The target is an (S)-ureidoglycine aminohydrolase cupin domain-containing protein from Paracoccaceae.

Target sequence: MSGITHVHRLGRDGAPEPADAAPGKLLAGSPRSDVWNAFSDPSGRFHAGIWRAEAGVRAVSYTETELCVILEGRVRLTSDDGSAEFGPGDAFVVAAGFSGTWECIGEVAKIYAILEP

Starting minibinder, 78 residues: GNREIRAEIARLKKEKAPLDMKGHVEHVPVFNMYVKEKDAGNKKEAKKLFRKLMKMRHEYNKKAKVYLDAIKELEAML

Structure prediction before any mutation:
């Protein structure tokens, strides 16, 4: 069955868009990251794709809600309330309002789905 | 036209650059102190430093938002 309209495969087969962390956001390590955004809805609020980043720590402040599924590596999210760590196969949601740090422990790849406010 | 829009985006990015550099210069040392205390097992001091970092990030985010919103609006016009 060739192509299905309205169904979008996520993958890393094509060239990514560079999405390096801005200097004001990077706290440690490498700013290098890449995005393979597979789908954005017509309203521009919903996005889904794959993200890859080198080891490093980013300051993050979410105005969006994001579902993450870790494919490779490990991440640690830290806030005033504590921290949580996720590895390959783990899925989690970062809800709007989170403020803290996102650490890539080694190179990380994740599936993301983002809902903008 | 698009040339003028791109020029304004470039101007805003240039204007924001000192804010990003100040953020980097001021926030990284606090983060490094936090990591040092955390790794040493000094949980109270680590928590205090992380809260200090979050206050600094909050102030940075407020200032940065002005530029990021303006740039996003211009990029949508291209």
């Amino acid at each position: 069955m060739s192509g299905i309209t309205h169904v979008h495969r996520l993958g890393r087969d094509g060239a990514p868009e560079p999405a390096d962390a801005a200097p004001g956001k990077l706290l440690a390590g490498s700013p290098r990251s890449d995005v393979w955004n597979a789908f954005s809805d017509p309203s521009g609020r919903f996005h889904a794709g794959i993200w890859r980043a080198e080891a490093g720590v980013r300051a993050v402040s979410y105005t969006e809600t994001e579902l993450c599924v870790i494919l490779e590596g490990r991440v640690r999210l830290t806030s005033d309330d504590g921290s949580a760590e996720f590895g390959p196969g783990d899925a989690f949601v970062v809800a709007a309002g989170f403020s803290g740090t996102w650490e890539c422990i080694g190179e990380v790849a994740k599936i993301y789905a983002i809902l903008e406010p | 036209g698009n040339r003028e829009i791109r020029a304004e985006i470039a101007r805003l990015k240039k204007e924001k650059a000192p804010l990003d550099m100040k953020g980097h210069v001021e926030h990284v040392p606090v983060f490094n102190m936090y990591v040092k205390e955390k790794d040493a097992g000094n949980k109270k001091e680590a928590k205090k430093l992380f809260r200090k970092l979050m206050k600094m990030r909050h102030e940075y985010n407020k200032k940065a938002k002005v530029y990021l919103d303006a740039i996003k609006e211009l990029e949508a016009m291209l």

All the structures described here, and every gain, loss or lack of change in binding, are computed estimates rather than measurements.

The first mutant, P29K, replaces a proline in the binder's first helix that has no steady contact with the target. It is predicted to bind far worse than its parent, the starting design, and can no longer be placed reliably on the target. Lysine normally suits a helix better than proline does, and the contacts do not explain the loss.

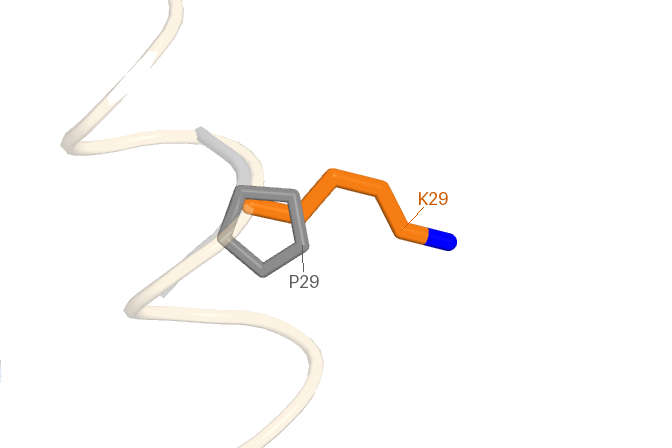
P29K laid onto the parent's pose, with the old side chain gray and the new one orange; target residues, blue in close-ups, are too distant to be drawn here. Dashes in these pictures mark polar contacts in a single prediction; only those that persist from model to model count as bonds in the text.

N61D changes an asparagine in the binder's second helix that just brushes the target's Ser61. The calculation disfavors it. The aspartate keeps the same marginal contact, so the replacement may be bringing a charge to the edge of the interface without giving it a partner.

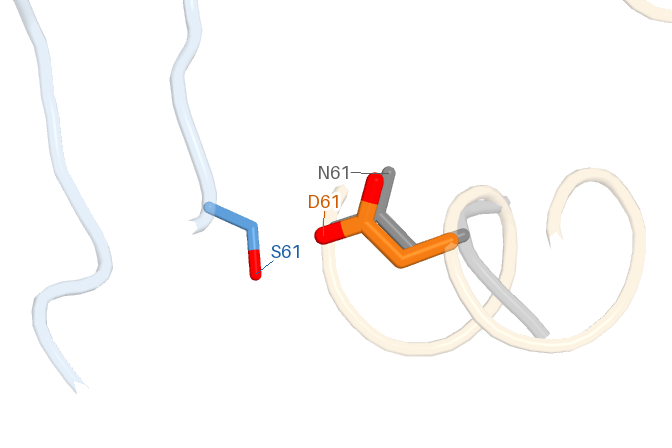
N61D beside the target's Ser61.

In H24I, the residue replaced is a first-helix histidine that lightly touches the target's Pro23 and Leu26. The replacement is predicted to be strongly deleterious, and no well-defined complex emerges. The histidine's flat ring or its hydrogen-bonding ability, both absent in isoleucine, may matter more than those light contacts suggest.

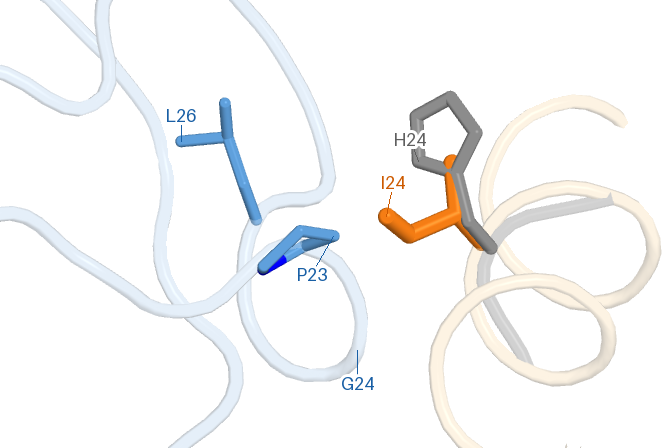
H24I on the parent's pose, with target residues Pro23, Gly24 and Leu26.

R11M exchanges an arginine early in the binder's first helix, where it has no lasting target contact. This is predicted to be neutral, and the parent is retained. Methionine does not engage the target either, which probably explains why losing the charge matters so little.

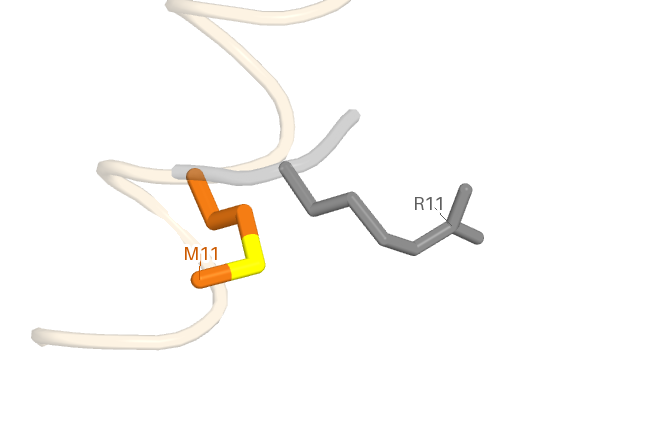
R11M, with no target residue near enough to draw.

F50E/N61Q alters two positions in the second helix. The binder's Phe50 lies against the target's Thr78, Ser79, Asp80 and Thr101, while its Asn61 grazes the target's Ser61. The pair is predicted to impair binding severely, leaving the binder's position uncertain. Glutamate would remove a broad packing surface and put a negative charge near the target's Asp80. That is a plausible cause, although the two replacements are not separated.

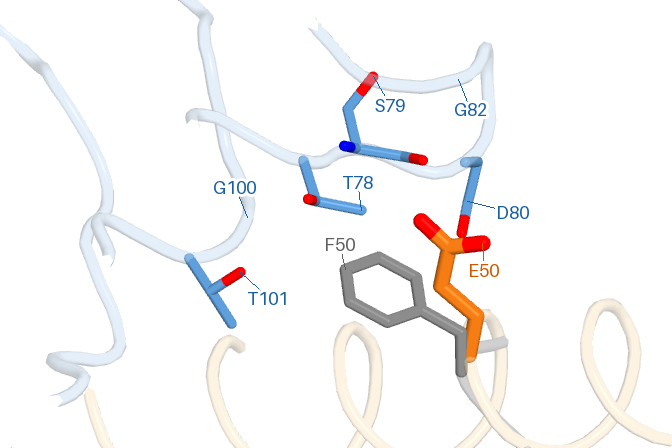
F50E on the parent's pose, among target residues Thr78, Ser79, Asp80, Gly82, Gly100 and Thr101.

V28P/F31E changes the binder's Val28, which rests on the target's Leu27, and its Phe31, which covers the target's Leu27, Ala28 and Val57. The calculation strongly disfavors this mutant and finds no dependable binding mode. Proline could distort the first helix, and glutamate would be costly to bury against nonpolar side chains; either or both may be responsible.

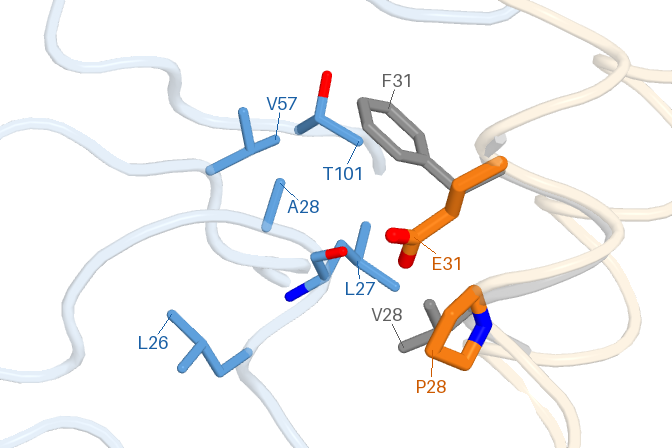
V28P/F31E on the parent's pose, with target residues Leu26, Leu27, Ala28, Val57 and Thr101.

F31M/Y34N again replaces the ring over the target's Leu27, Ala28 and Val57, along with the binder's Tyr34, which only just reaches the target's Thr78. Predicted binding is much worse, with no settled arrangement of the two chains. Methionine is still hydrophobic, so this surface may need the shape of an aromatic ring, but the loss of the tyrosine could also be the cause.

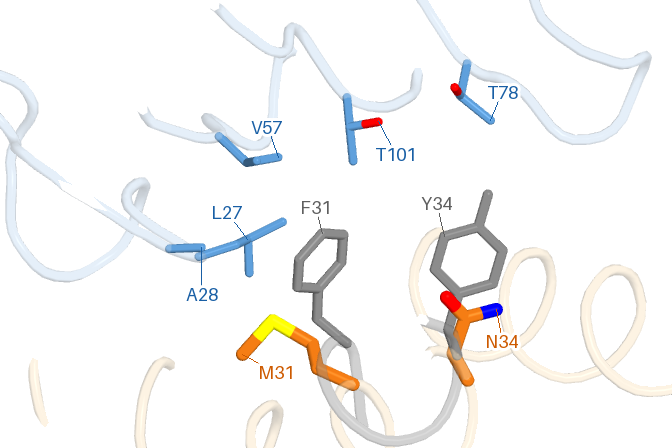
F31M/Y34N on the parent's pose, with target residues Leu27, Ala28, Val57, Thr78 and Thr101.

K22E reverses the charge of a first-helix lysine that has no consistent partner on the target. Predicted binding is essentially unchanged, and the replacement is not kept. The glutamate also stays clear of the target, presumably leaving its charge in solvent. Elsewhere, the binder's Leu53 loses its contact with the target's Leu27 at no evident cost.

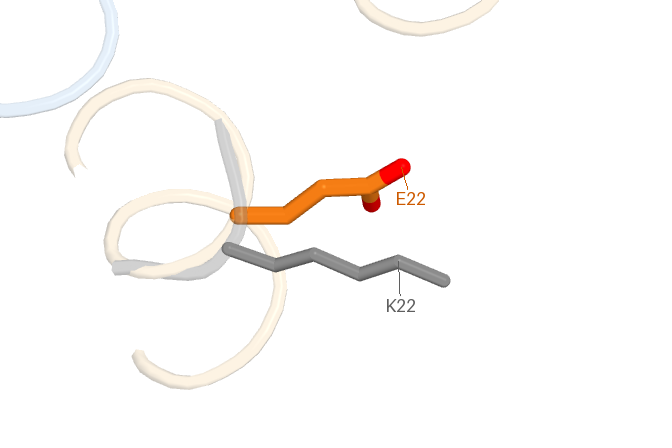
K22E, with no target residue within drawing distance.

G1S replaces the binder's N-terminal glycine, a loop residue with no steady hold on the target. It too is predicted to be neutral, so the parent stays. The serine makes no stable contact, as one might expect at a free chain end. The binder's Lys72 gains a salt bridge to the target's Glu116 and its Leu53 again leaves the target's Leu27, with no apparent net effect.

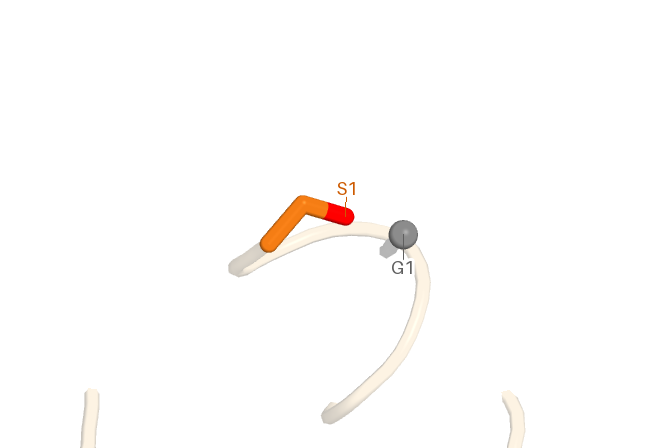
G1S, with no target residue close enough to show.

F50I puts an aliphatic side chain in place of the ring lying across the target's Thr78, Ser79, Asp80 and Thr101. This single replacement is predicted to be highly deleterious, and the complex becomes poorly defined. Hydrophobicity alone therefore seems insufficient. The shorter, β-branched isoleucine probably cannot span this largely β-strand surface as a flat ring can.

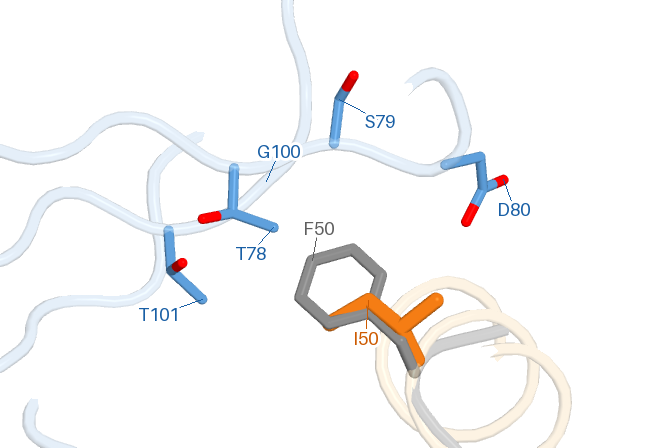
F50I on the parent's pose, with target residues Thr78, Ser79, Asp80, Gly100 and Thr101.

One helical turn along, M54T replaces the binder methionine that sits against the target's Gly100. The mutant is predicted to bind far worse and has no trustworthy placement. Glycine has no side chain, so a partner must reach all the way to its backbone. Threonine is likely too short for that, and it is also a poorer helix former.

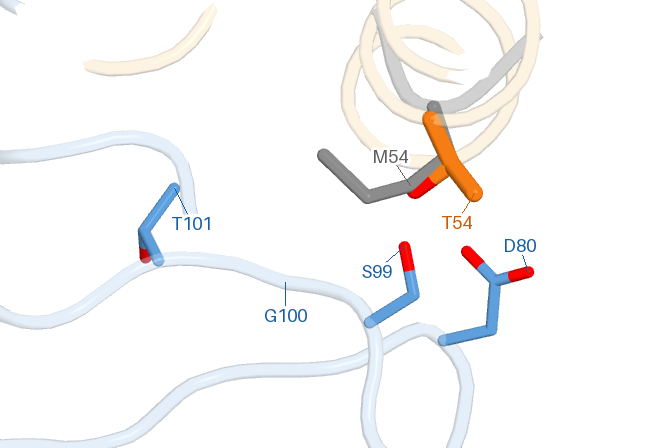
M54T on the parent's pose, with target residues Asp80, Ser99, Gly100 and Thr101.

F50Y/M54Q changes both of these residues, the ring on the target's Thr78, Ser79, Asp80 and Thr101 and the methionine on its Gly100. The combination is heavily disfavored by the calculation, which yields no convincing complex. Both side chains roughly keep their size while becoming more polar, suggesting that the patch prefers nonpolar partners, though neither can be blamed individually.

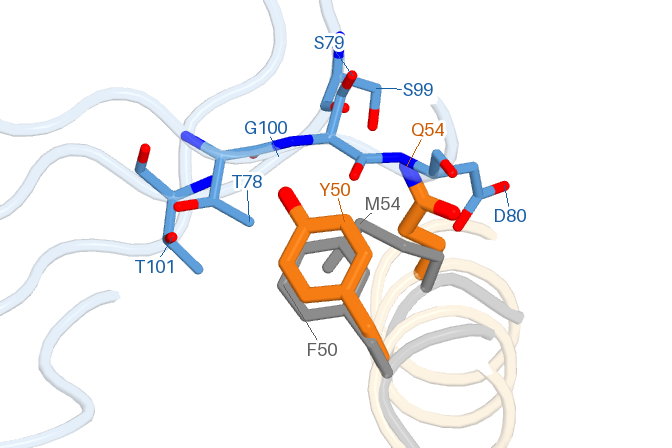
F50Y/M54Q on the parent's pose, with target residues Thr78, Ser79, Asp80, Ser99, Gly100 and Thr101.

In R51A/L53F, the binder's arginine starts in glancing contact with the target's Asp80, and its leucine leans on the target's Leu27. A large impairment of binding is predicted, and the new contacts cannot be assigned with confidence. Alanine removes a positive charge near the aspartate, while phenylalanine may crowd the interface or the binder's own helices. Their shares of the loss are unknown.

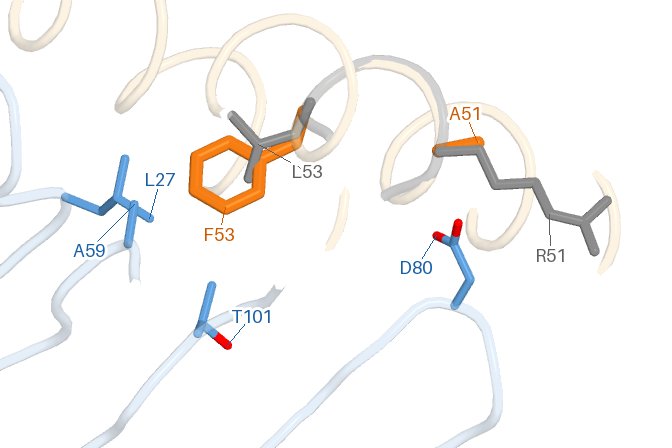
R51A/L53F on the parent's pose, with target residues Leu27, Ala59, Asp80 and Thr101.

R57V replaces a second-helix arginine that hydrogen-bonds to the backbone of the target's Gly24 and lies against its Ala59. The mutant is predicted to bind far better and becomes the parent. Valine keeps the Ala59 contact, and the binder's His27 now supplies a hydrogen bond to the Gly24 backbone. The binder's Asp20 shifts from the target's Gly24 to Pro23, and its Phe50 extends onto the target's Gly100. A compact nonpolar residue probably suits the small alanine better than a long charged one, letting both helices settle against the target.

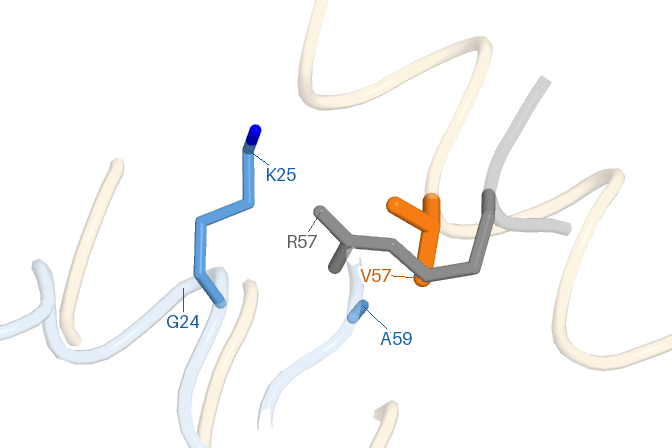
R57V with target residues Gly24, Lys25 and Ala59.

On this parent, V25D/N61D replaces the binder's Val25, which has no steady target contact, and its Asn61, which now skims the target's Lys25 as well as Ser61. The pair is predicted to be beneficial, and both replacements are carried forward. The binder's Asp25 stays off the target, whereas its Asp61 lies against the target's Lys25 and forms a salt bridge with it. The binder's His24 loses hydrogen bonds to the backbone of the target's Pro23 and Leu26.

N61D alone is disfavored in the starting design, where this bridge does not form. Removing the binder's nearby Arg57 may have made the lysine available as a partner, although a contribution from V25D cannot be excluded.

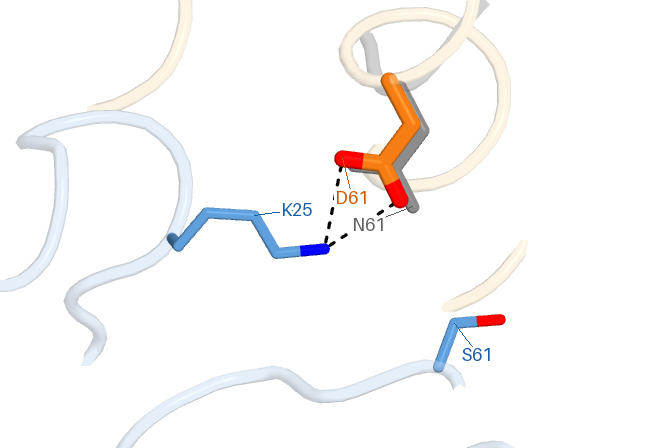
N61D with target residues Lys25 and Ser61.

H24N/V28A shortens two first-helix side chains. In the current parent, the histidine rests against the target's Pro23 and Leu26, and the valine against its Leu27. The mutant is predicted to bind worse and is not kept. The asparagine retains only the Pro23 contact and the alanine scarcely reaches Leu27, although the binder's Phe31 picks up the target's Ala28. Thinner packing over the two target leucines is the likely cost, to which either replacement may contribute.

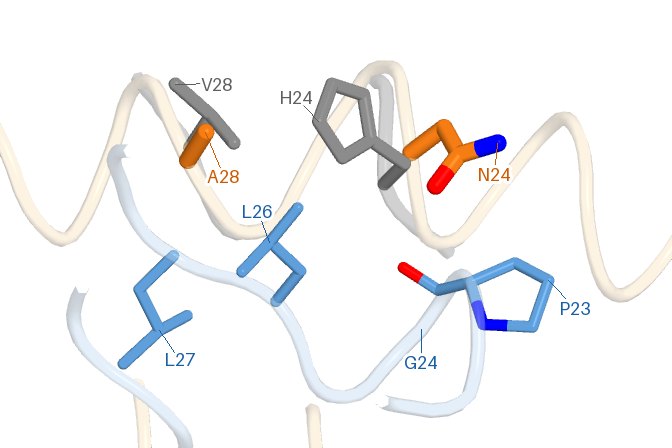
H24N/V28A with target residues Pro23, Gly24, Leu26 and Leu27.

The best design overall carries V25D/R57V/N61D. It is predicted to bind far better than the starting design, and its interface is modelled with confidence.

Final sequence: GNREIRAEIARLKKEKAPLDMKGHDEHVPVFNMYVKEKDAGNKKEAKKLFRKLMKMVHEYDKKAKVYLDAIKELEAML

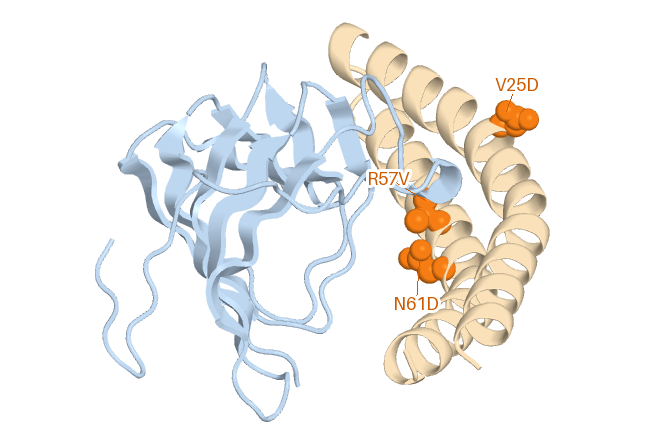
The whole final complex, with the target pale blue, the binder pale orange and the side chains that differ from the start as orange spheres.

The predictions favor a binder that covers two adjoining target surfaces with mostly nonpolar side chains. Along the target's Pro23 to Leu27, they favor the binder's His24 against Pro23 and Leu26, with its Asp20 also on Pro23, its His27 bonded to the Gly24 backbone and its Tyr60 over Gly24 and Lys25. The binder's hydrophobic Val28, Phe31 and Leu53 surround the target's Leu27. On the neighboring strands and loops, they favor phenylalanine at binder position 50, a long nonpolar residue such as methionine at 54 to reach the target's Gly100, and a compact valine at 57 over its Ala59, the clearest single gain.

Charge appears most useful where it has a partner, as with the binder's Arg51 at the target's Asp80 and, once position 57 is valine, the binder's Asp61 at the target's Lys25. The calculations argue against shrinking the main nonpolar contacts or making them polar, and for keeping the binder's His24 and Pro29, while the replacements tried at binder positions 1, 11 and 22 make little predicted difference.